# Side-chain replacements in a minibinder against a GIY-YIG nuclease

The site considered here, on a GIY-YIG nuclease family protein from *Adlercreutzia mucosicola*, poses a problem of mixed chemistry. Tyrosines, histidines and a methionine lie among lysines and arginines, so a binder must cover nonpolar surface while finding partners for the neighboring charges.

Target sequence: MYVLECVDGSLYTGYAVDVQARLAVHNAGRGAKYTRARLPVSLLAFAEFPTKHDAMHAEYVFKQLTRNEKDALLARASHSSLAEALAELLG

Starting binder sequence: SAEKLYEKLENNPEIREIMEEYASEEELEEFARIIEGMAAGRDKEENAEAFASLAEKIKMRIEAGGDEDSDDAAEKFWDFMMSFLYYLYYNQ

This is the structural model for those sequences.
Amino acid sequence: MYVLECVDGSLYTGYAVDVQARLAVHNAGRGAKYTRARLPVSLLAFAEFPTKHDAMHAEYVFKQLTRNEKDALLARASHSSLAEALAELLG
Amino acid sequence: SAEKLYEKLENNPEIREIMEEYASEEELEEFARIIEGMAAGRDKEENAEAFASLAEKIKMRIEAGGDEDSDDAAEKFWDFMMSFLYYLYYNQ
């Protein structure tokens, strides 16, 4: 899973096998409607998981968080990793 | 079960249209078998991973269309499948 920051400061959460390729798609205007309206976007964080189920579960939970909770989790991830921060939240 | 999949699709016609366009009959049957296994409590983690892998495969197929409508469809499909897997996994 990955998290983008849009031009207006809003967050977009998505899934991709190749995050860098997906970022390029977004900035080319060929991505999701949300990001197309808010270009350019930058990569804030990404996380890899042992299984696709774990990745889907982590994405689902992250999308349910309030903005303040997302910001706190992302701040923690800058000192370790987003995967570790999400594992603590899920655990 | 397979009936739960069809009920969810009846309540989400846009997702049904996406699945009819991008998923084969074999893939739809595979989803049905995976869902049935999870509902029966059989190999729950293995079936959850099979579900996620099949959903990813179809998502990438939708994205291969390469335009904004395909990308919007892939996003809607993925969000639906992610929510559905969560429901299946934790509603047992």

All structures and effects on binding are computed predictions, not measurements.

The 92-residue binder meets the target through its fourth and fifth helices. Each variant is made from, and compared with, the working design, which is the best sequence up to that point. Target residues are always labelled as such, and all others belong to the binder.

## 1. A52W

With A52W, predicted affinity decreases sharply. A52, on helix 4, rests against target K52, and the tryptophan variant has no reliably modelled binding mode. A bulky indole probably cannot fit where a methyl group allows close approach.

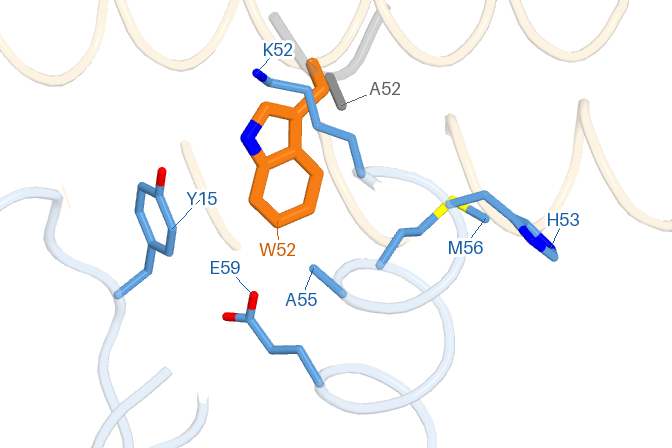
A52W, with the old side chain in gray, the new one in orange, and target residues including Y15, K52, H53 and M56 in blue. Here and below, any dashes link polar atoms that lie close in one sampled model; the text goes by what most predictions agree on, which may be fewer bonds.

## 2. E49H/Y89T

E49H/Y89T comes out far behind in the prediction. E49 on helix 4 hydrogen-bonds to the backbone of target K52 and H53, while Y89 on helix 5 lies against target H53. The variant cannot be placed with confidence, and disruption of either contact could be responsible.

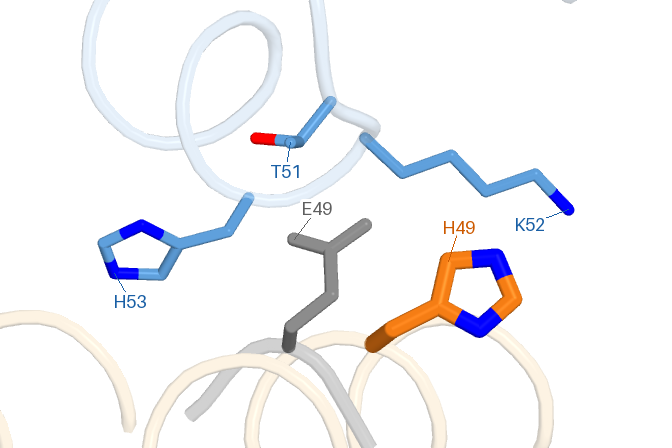
E49H beside target T51, K52 and H53.

## 3. D79Y

The replacement D79Y causes a large decrease in predicted affinity. D79, on helix 5, forms a salt bridge with target K63 but also sits near the like charge of target E59. Tyrosine removes both attraction and repulsion, and no dependable complex emerges. The lost bridge or the added bulk may outweigh any relief.

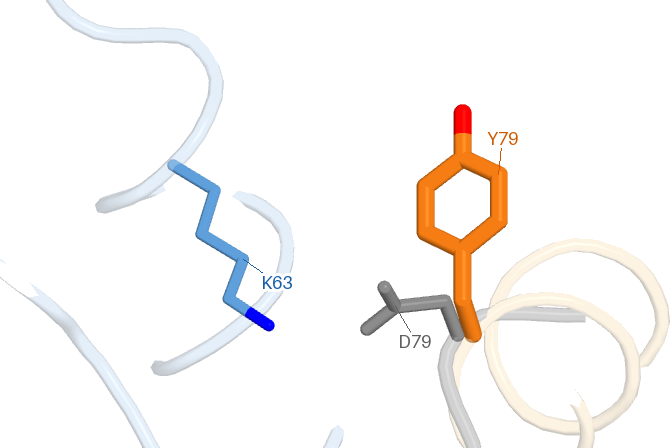
D79Y near target K63, with the variant laid onto the earlier design's pose.

## 4. D71E/Y86P

Predicted affinity is essentially unchanged by D71E/Y86P, and the starting sequence remains the working design. On helix 5, E71 preserves the salt bridge to target R22 and the contact with target G31. P86 still touches target Y60 but no longer reaches target H57. Contacts elsewhere are both gained and lost, which may balance out, although proline usually destabilizes a helix.

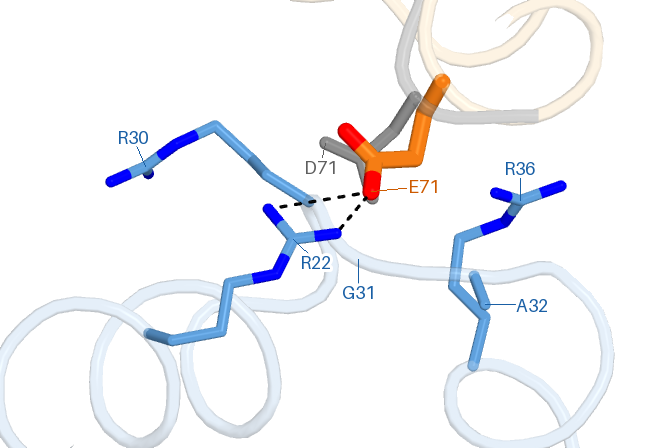
D71E with target R22, R30, G31, A32 and R36.

## 5. Y86W/Y89L

Y86W/Y89L falls far behind the working design in the prediction. The original tyrosines, near the end of helix 5, cover target H53, H57 and Y60. With one enlarged and the other made aliphatic, the binding geometry becomes uncertain. A poorer fit to these rings is plausible, but the two effects cannot be separated.

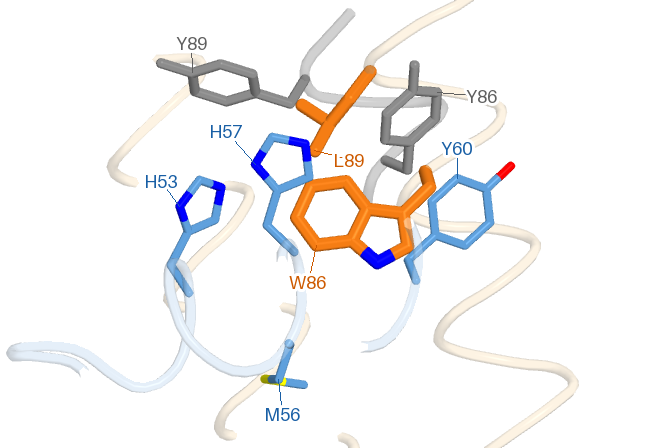
Y86W/Y89L with target H53, M56, H57 and Y60.

## 6. I35V

I35V comes out level in the prediction and is not kept. Neither side chain at this helix 3 position makes a persistent target contact. Packing between E75 and target Y12 is lost, apparently at little cost.

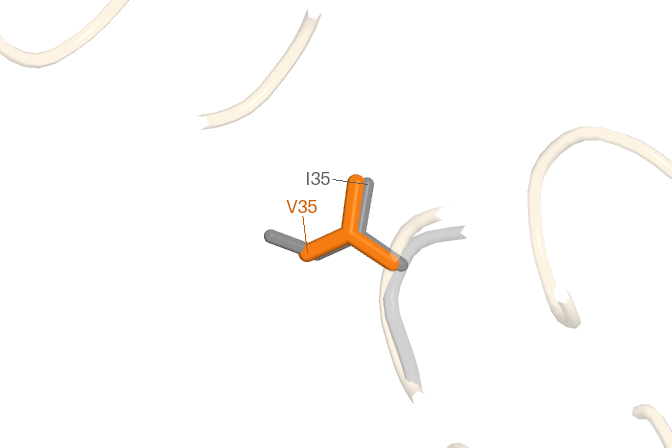
I35V, with no target residue close enough to be drawn.

## 7. E45K/A52M

For E45K/A52M, predicted affinity decreases steeply. On helix 4, E45 only grazes target H53, whereas A52 sits against target K52. The variant yields no trustworthy complex. Crowding at position 52 would agree with A52W, although the charge reversal at position 45 may also contribute.

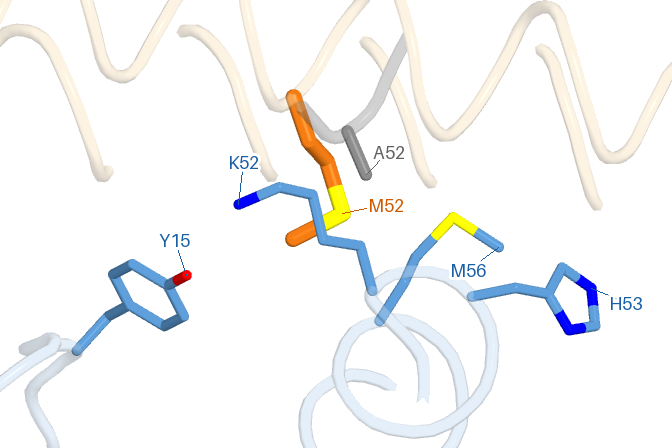
A52M among target Y15, K52, H53 and M56.

## 8. F84L

With F84L, predicted affinity increases, and the variant becomes the working design. Neither residue at this helix 5 position contacts the target steadily, so the effect appears indirect, perhaps through altered packing within the binder.

Target H53 gains a hydrogen bond from E49 and a contact with A52, and Y90 exchanges its hydrogen bond to target H57 for one to the backbone of target H53. D79 also no longer lies close to the like-charged target E59.

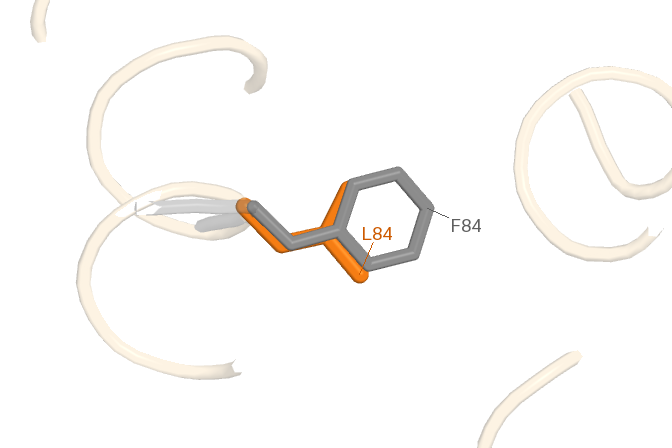
F84L, with no target residue near enough to be shown.

## 9. E75D/Y86H

E75D/Y86H comes out behind in the prediction. On helix 5, the shorter D75 keeps the hydrogen bond to target Y12 but loses the accompanying packing. H86 retains contact with target Y60 and loses target H57. The contacts gained around target H53 with F84L also disappear. Reduced coverage of the target's rings may explain the decline, with either replacement contributing.

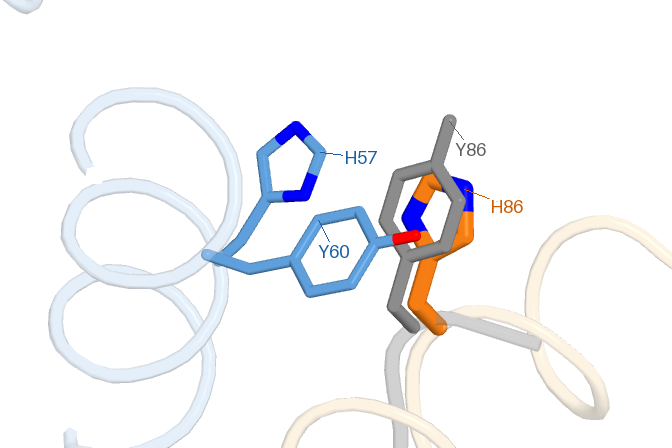
Y86H beside target H57 and Y60.

## 10. K4E/D71F

K4E/D71F leaves predicted affinity about where it was and is not carried forward. Position 4, on helix 1, has no lasting target contact. F71 gives up the salt bridge to target R22 and a backbone hydrogen bond to target A32, and instead lies against target R22, H26, G31 and A32. The broader packing may compensate for the polar interactions.

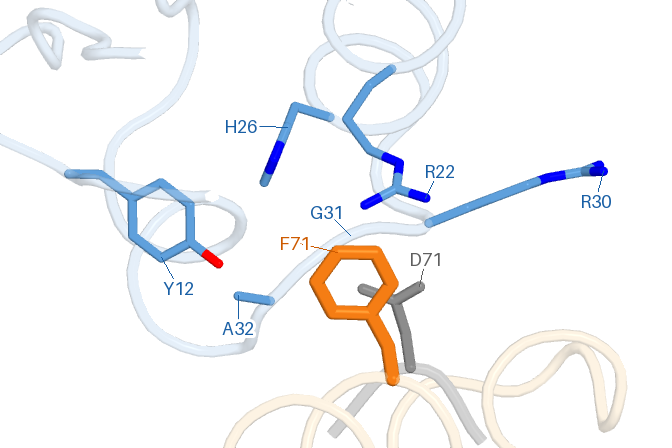
D71F with target residues including R22, H26, G31 and A32.

## 11. A48E/E56D

A large decrease in predicted affinity follows A48E/E56D, both on helix 4. E48 adds a hydrogen bond to target H53. D56 keeps the salt bridge to target K52 but, one methylene shorter, loses its hydrogen bond and packing with target Y15. E49 loses some contacts too, and the bridge from E63 to target R22 breaks, suggesting a disturbance along the helix.

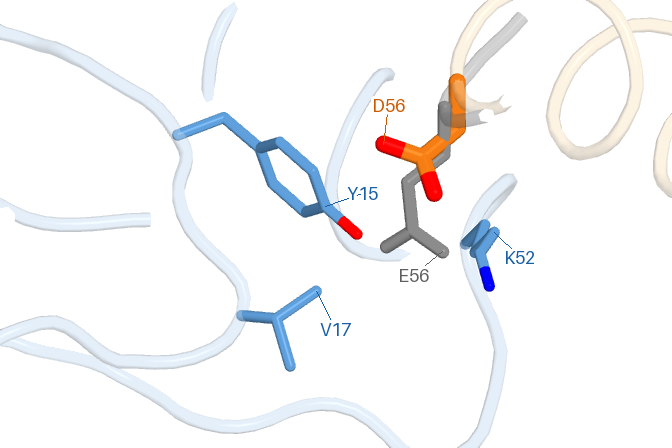
E56D, from A48E/E56D, with target Y15, V17 and K52.

## 12. E56D/Y89E

E56D/Y89E trails the working design in the prediction. D56 again lacks the hydrogen bond to target Y15, although here it still touches that residue. E89 forms a hydrogen bond to target H53, while E49 and Y90 each lose one to it. Both variants containing E56D decline, which suggests that glutamate's reach matters, but neither isolates the replacement.

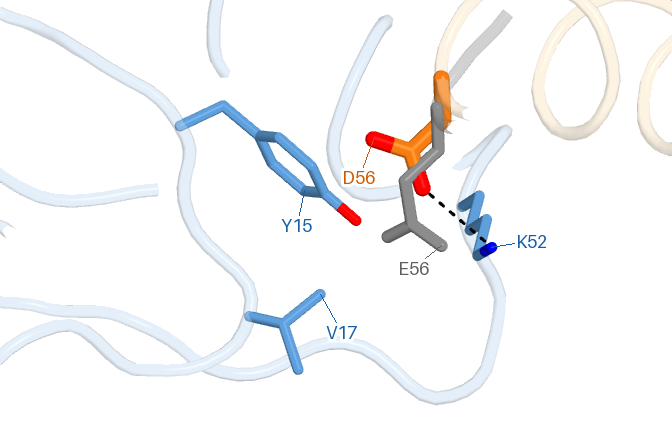
E56D, from E56D/Y89E, with target Y15, V17 and K52.

## 13. E75N

Predicted affinity decreases with E75N. Asparagine maintains the hydrogen bond to target Y12 without the packing, and the contacts gained around target H53 with F84L are lost. The charged D75 of variant 9 shows the same pattern, so side-chain length may matter more than charge here.

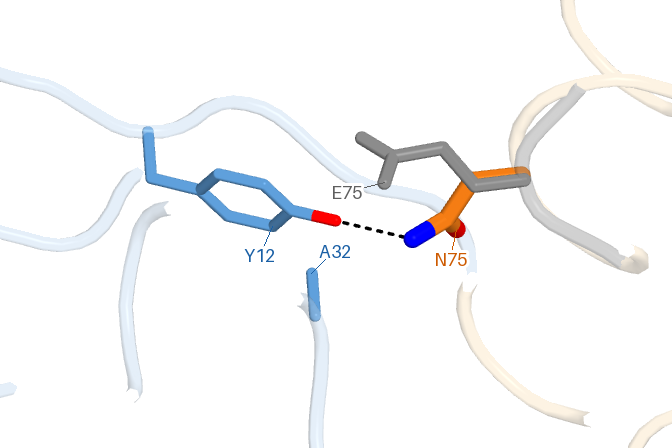
E75N near target Y12 and A32.

## 14. D71E/M82L

D71E/M82L comes out ahead in the prediction, and both replacements join F84L in the working design. E71 keeps the salt bridge to target R22, loses the backbone hydrogen bond to target A32 and reaches target R30. In the middle of helix 5, L82 contacts target M56, E59, Y60 and K63, just as methionine does.

The less flexible leucine may fill this patch at a lower entropic cost. However, D71E otherwise appears only alongside Y86P, so neither replacement can be credited alone.

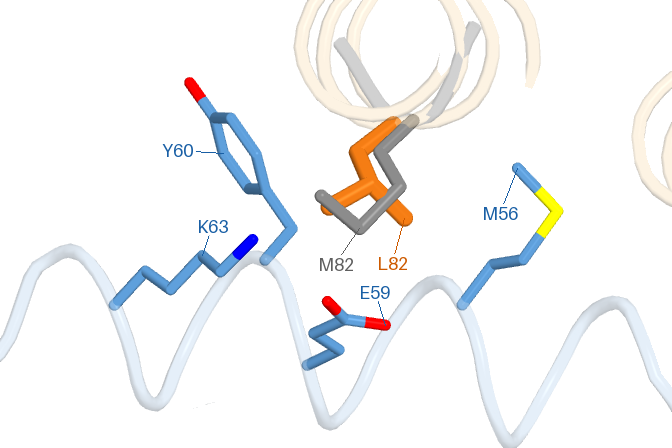
M82L against target M56, E59, Y60 and K63.

## 15. L82A

L82A decreases predicted affinity. Alanine touches only target Y60, giving up target M56, E59 and K63. Nearby, Y86 loses target H57 and Y89 loses target H53, and new contacts elsewhere do not make up the difference. This single replacement suggests that position 82 needs enough nonpolar bulk to span the patch.

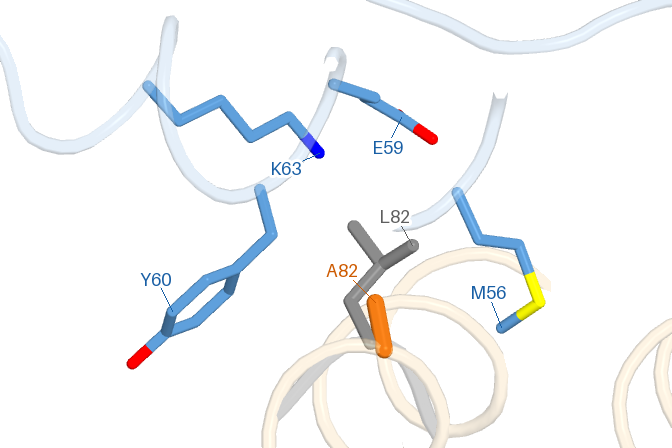
L82A facing target M56, E59, Y60 and K63.

## 16. L82A/L85H

The prediction places L82A/L85H behind the working design. A82 reaches target M56 and Y60 but not target E59 or K63. One turn along helix 5, H85 keeps leucine's contacts with target H53 and M56 and adds a hydrogen bond to the former. That bond does not appear to offset the smaller residue at 82, and the effect of L85H alone is unknown.

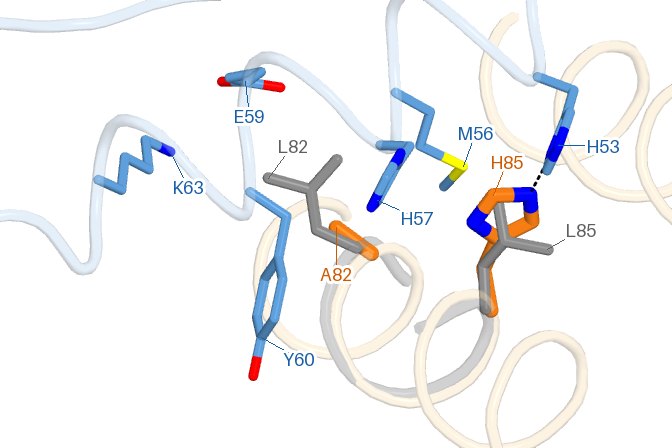
L82A/L85H with target H53, M56, H57, E59, Y60 and K63.

## 17. E63Y

With E63Y, predicted affinity decreases. E63, on helix 4, forms a salt bridge with target R22. Tyrosine lies against the same arginine and hydrogen-bonds to it, but these neutral interactions seem a poor substitute for the charge pair at this position.

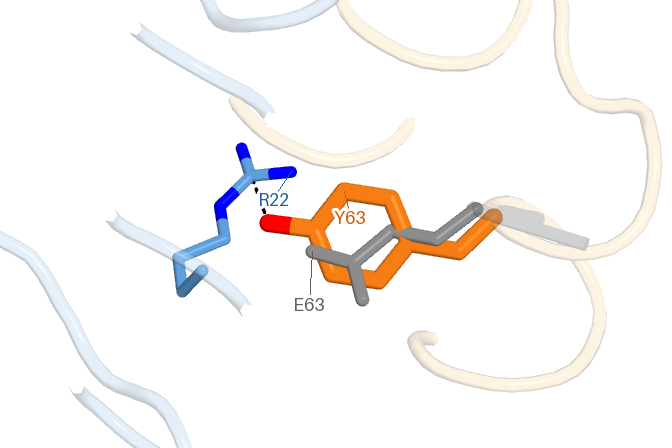
E63Y beside target R22.

## The final design

The best design overall is variant 14, which differs from the starting sequence by D71E/M82L/F84L. It comes out far ahead of the start in the prediction, and its interface is modelled with confidence.

Final binder sequence: SAEKLYEKLENNPEIREIMEEYASEEELEEFARIIEGMAAGRDKEENAEAFASLAEKIKMRIEAGGDEDSEDAAEKFWDFMLSLLYYLYYNQ

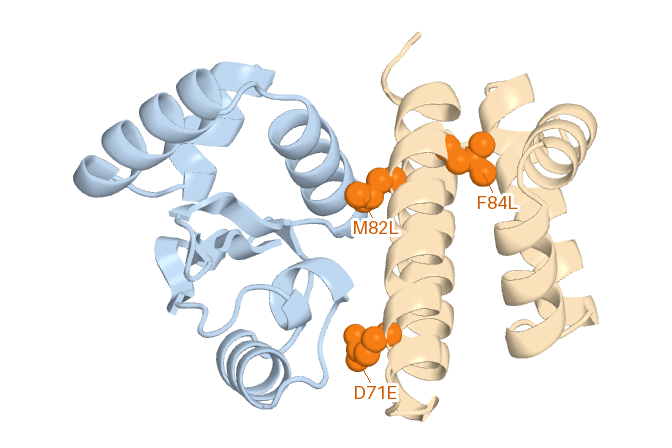
The whole final complex, with the target in pale blue, the binder in pale orange and the side chains that differ from the start as orange spheres.

## What this target wants from a binder

The predictions favor a nonpolar center in which W78, L82 and L85 surround target M56, with a side chain of about leucine's size at 82. Beside it, Y86, Y89 and Y90 cover target H53, H57 and Y60. Leucine is preferred to phenylalanine at 84, apparently for its indirect effect on this interface.

On helix 4, the favored arrangement is a small residue at 52 between glutamates at 49 and 56, which hydrogen-bond to target H53 and Y15, respectively. Acidic side chains complement the basic rim: E56 pairs with target K52, E63 and E71 with target R22, E68 and D72 with target R36, and D79 with target K63. Position 71 appears permissive, since a variant with phenylalanine there holds level.

The predictions disfavor bulk at 52, alanine at 82, tyrosine in place of the acids at 63 or 79, and shorter side chains at 75. Shortening E56 and replacing Y89 also look unfavorable, although that evidence comes only from paired replacements.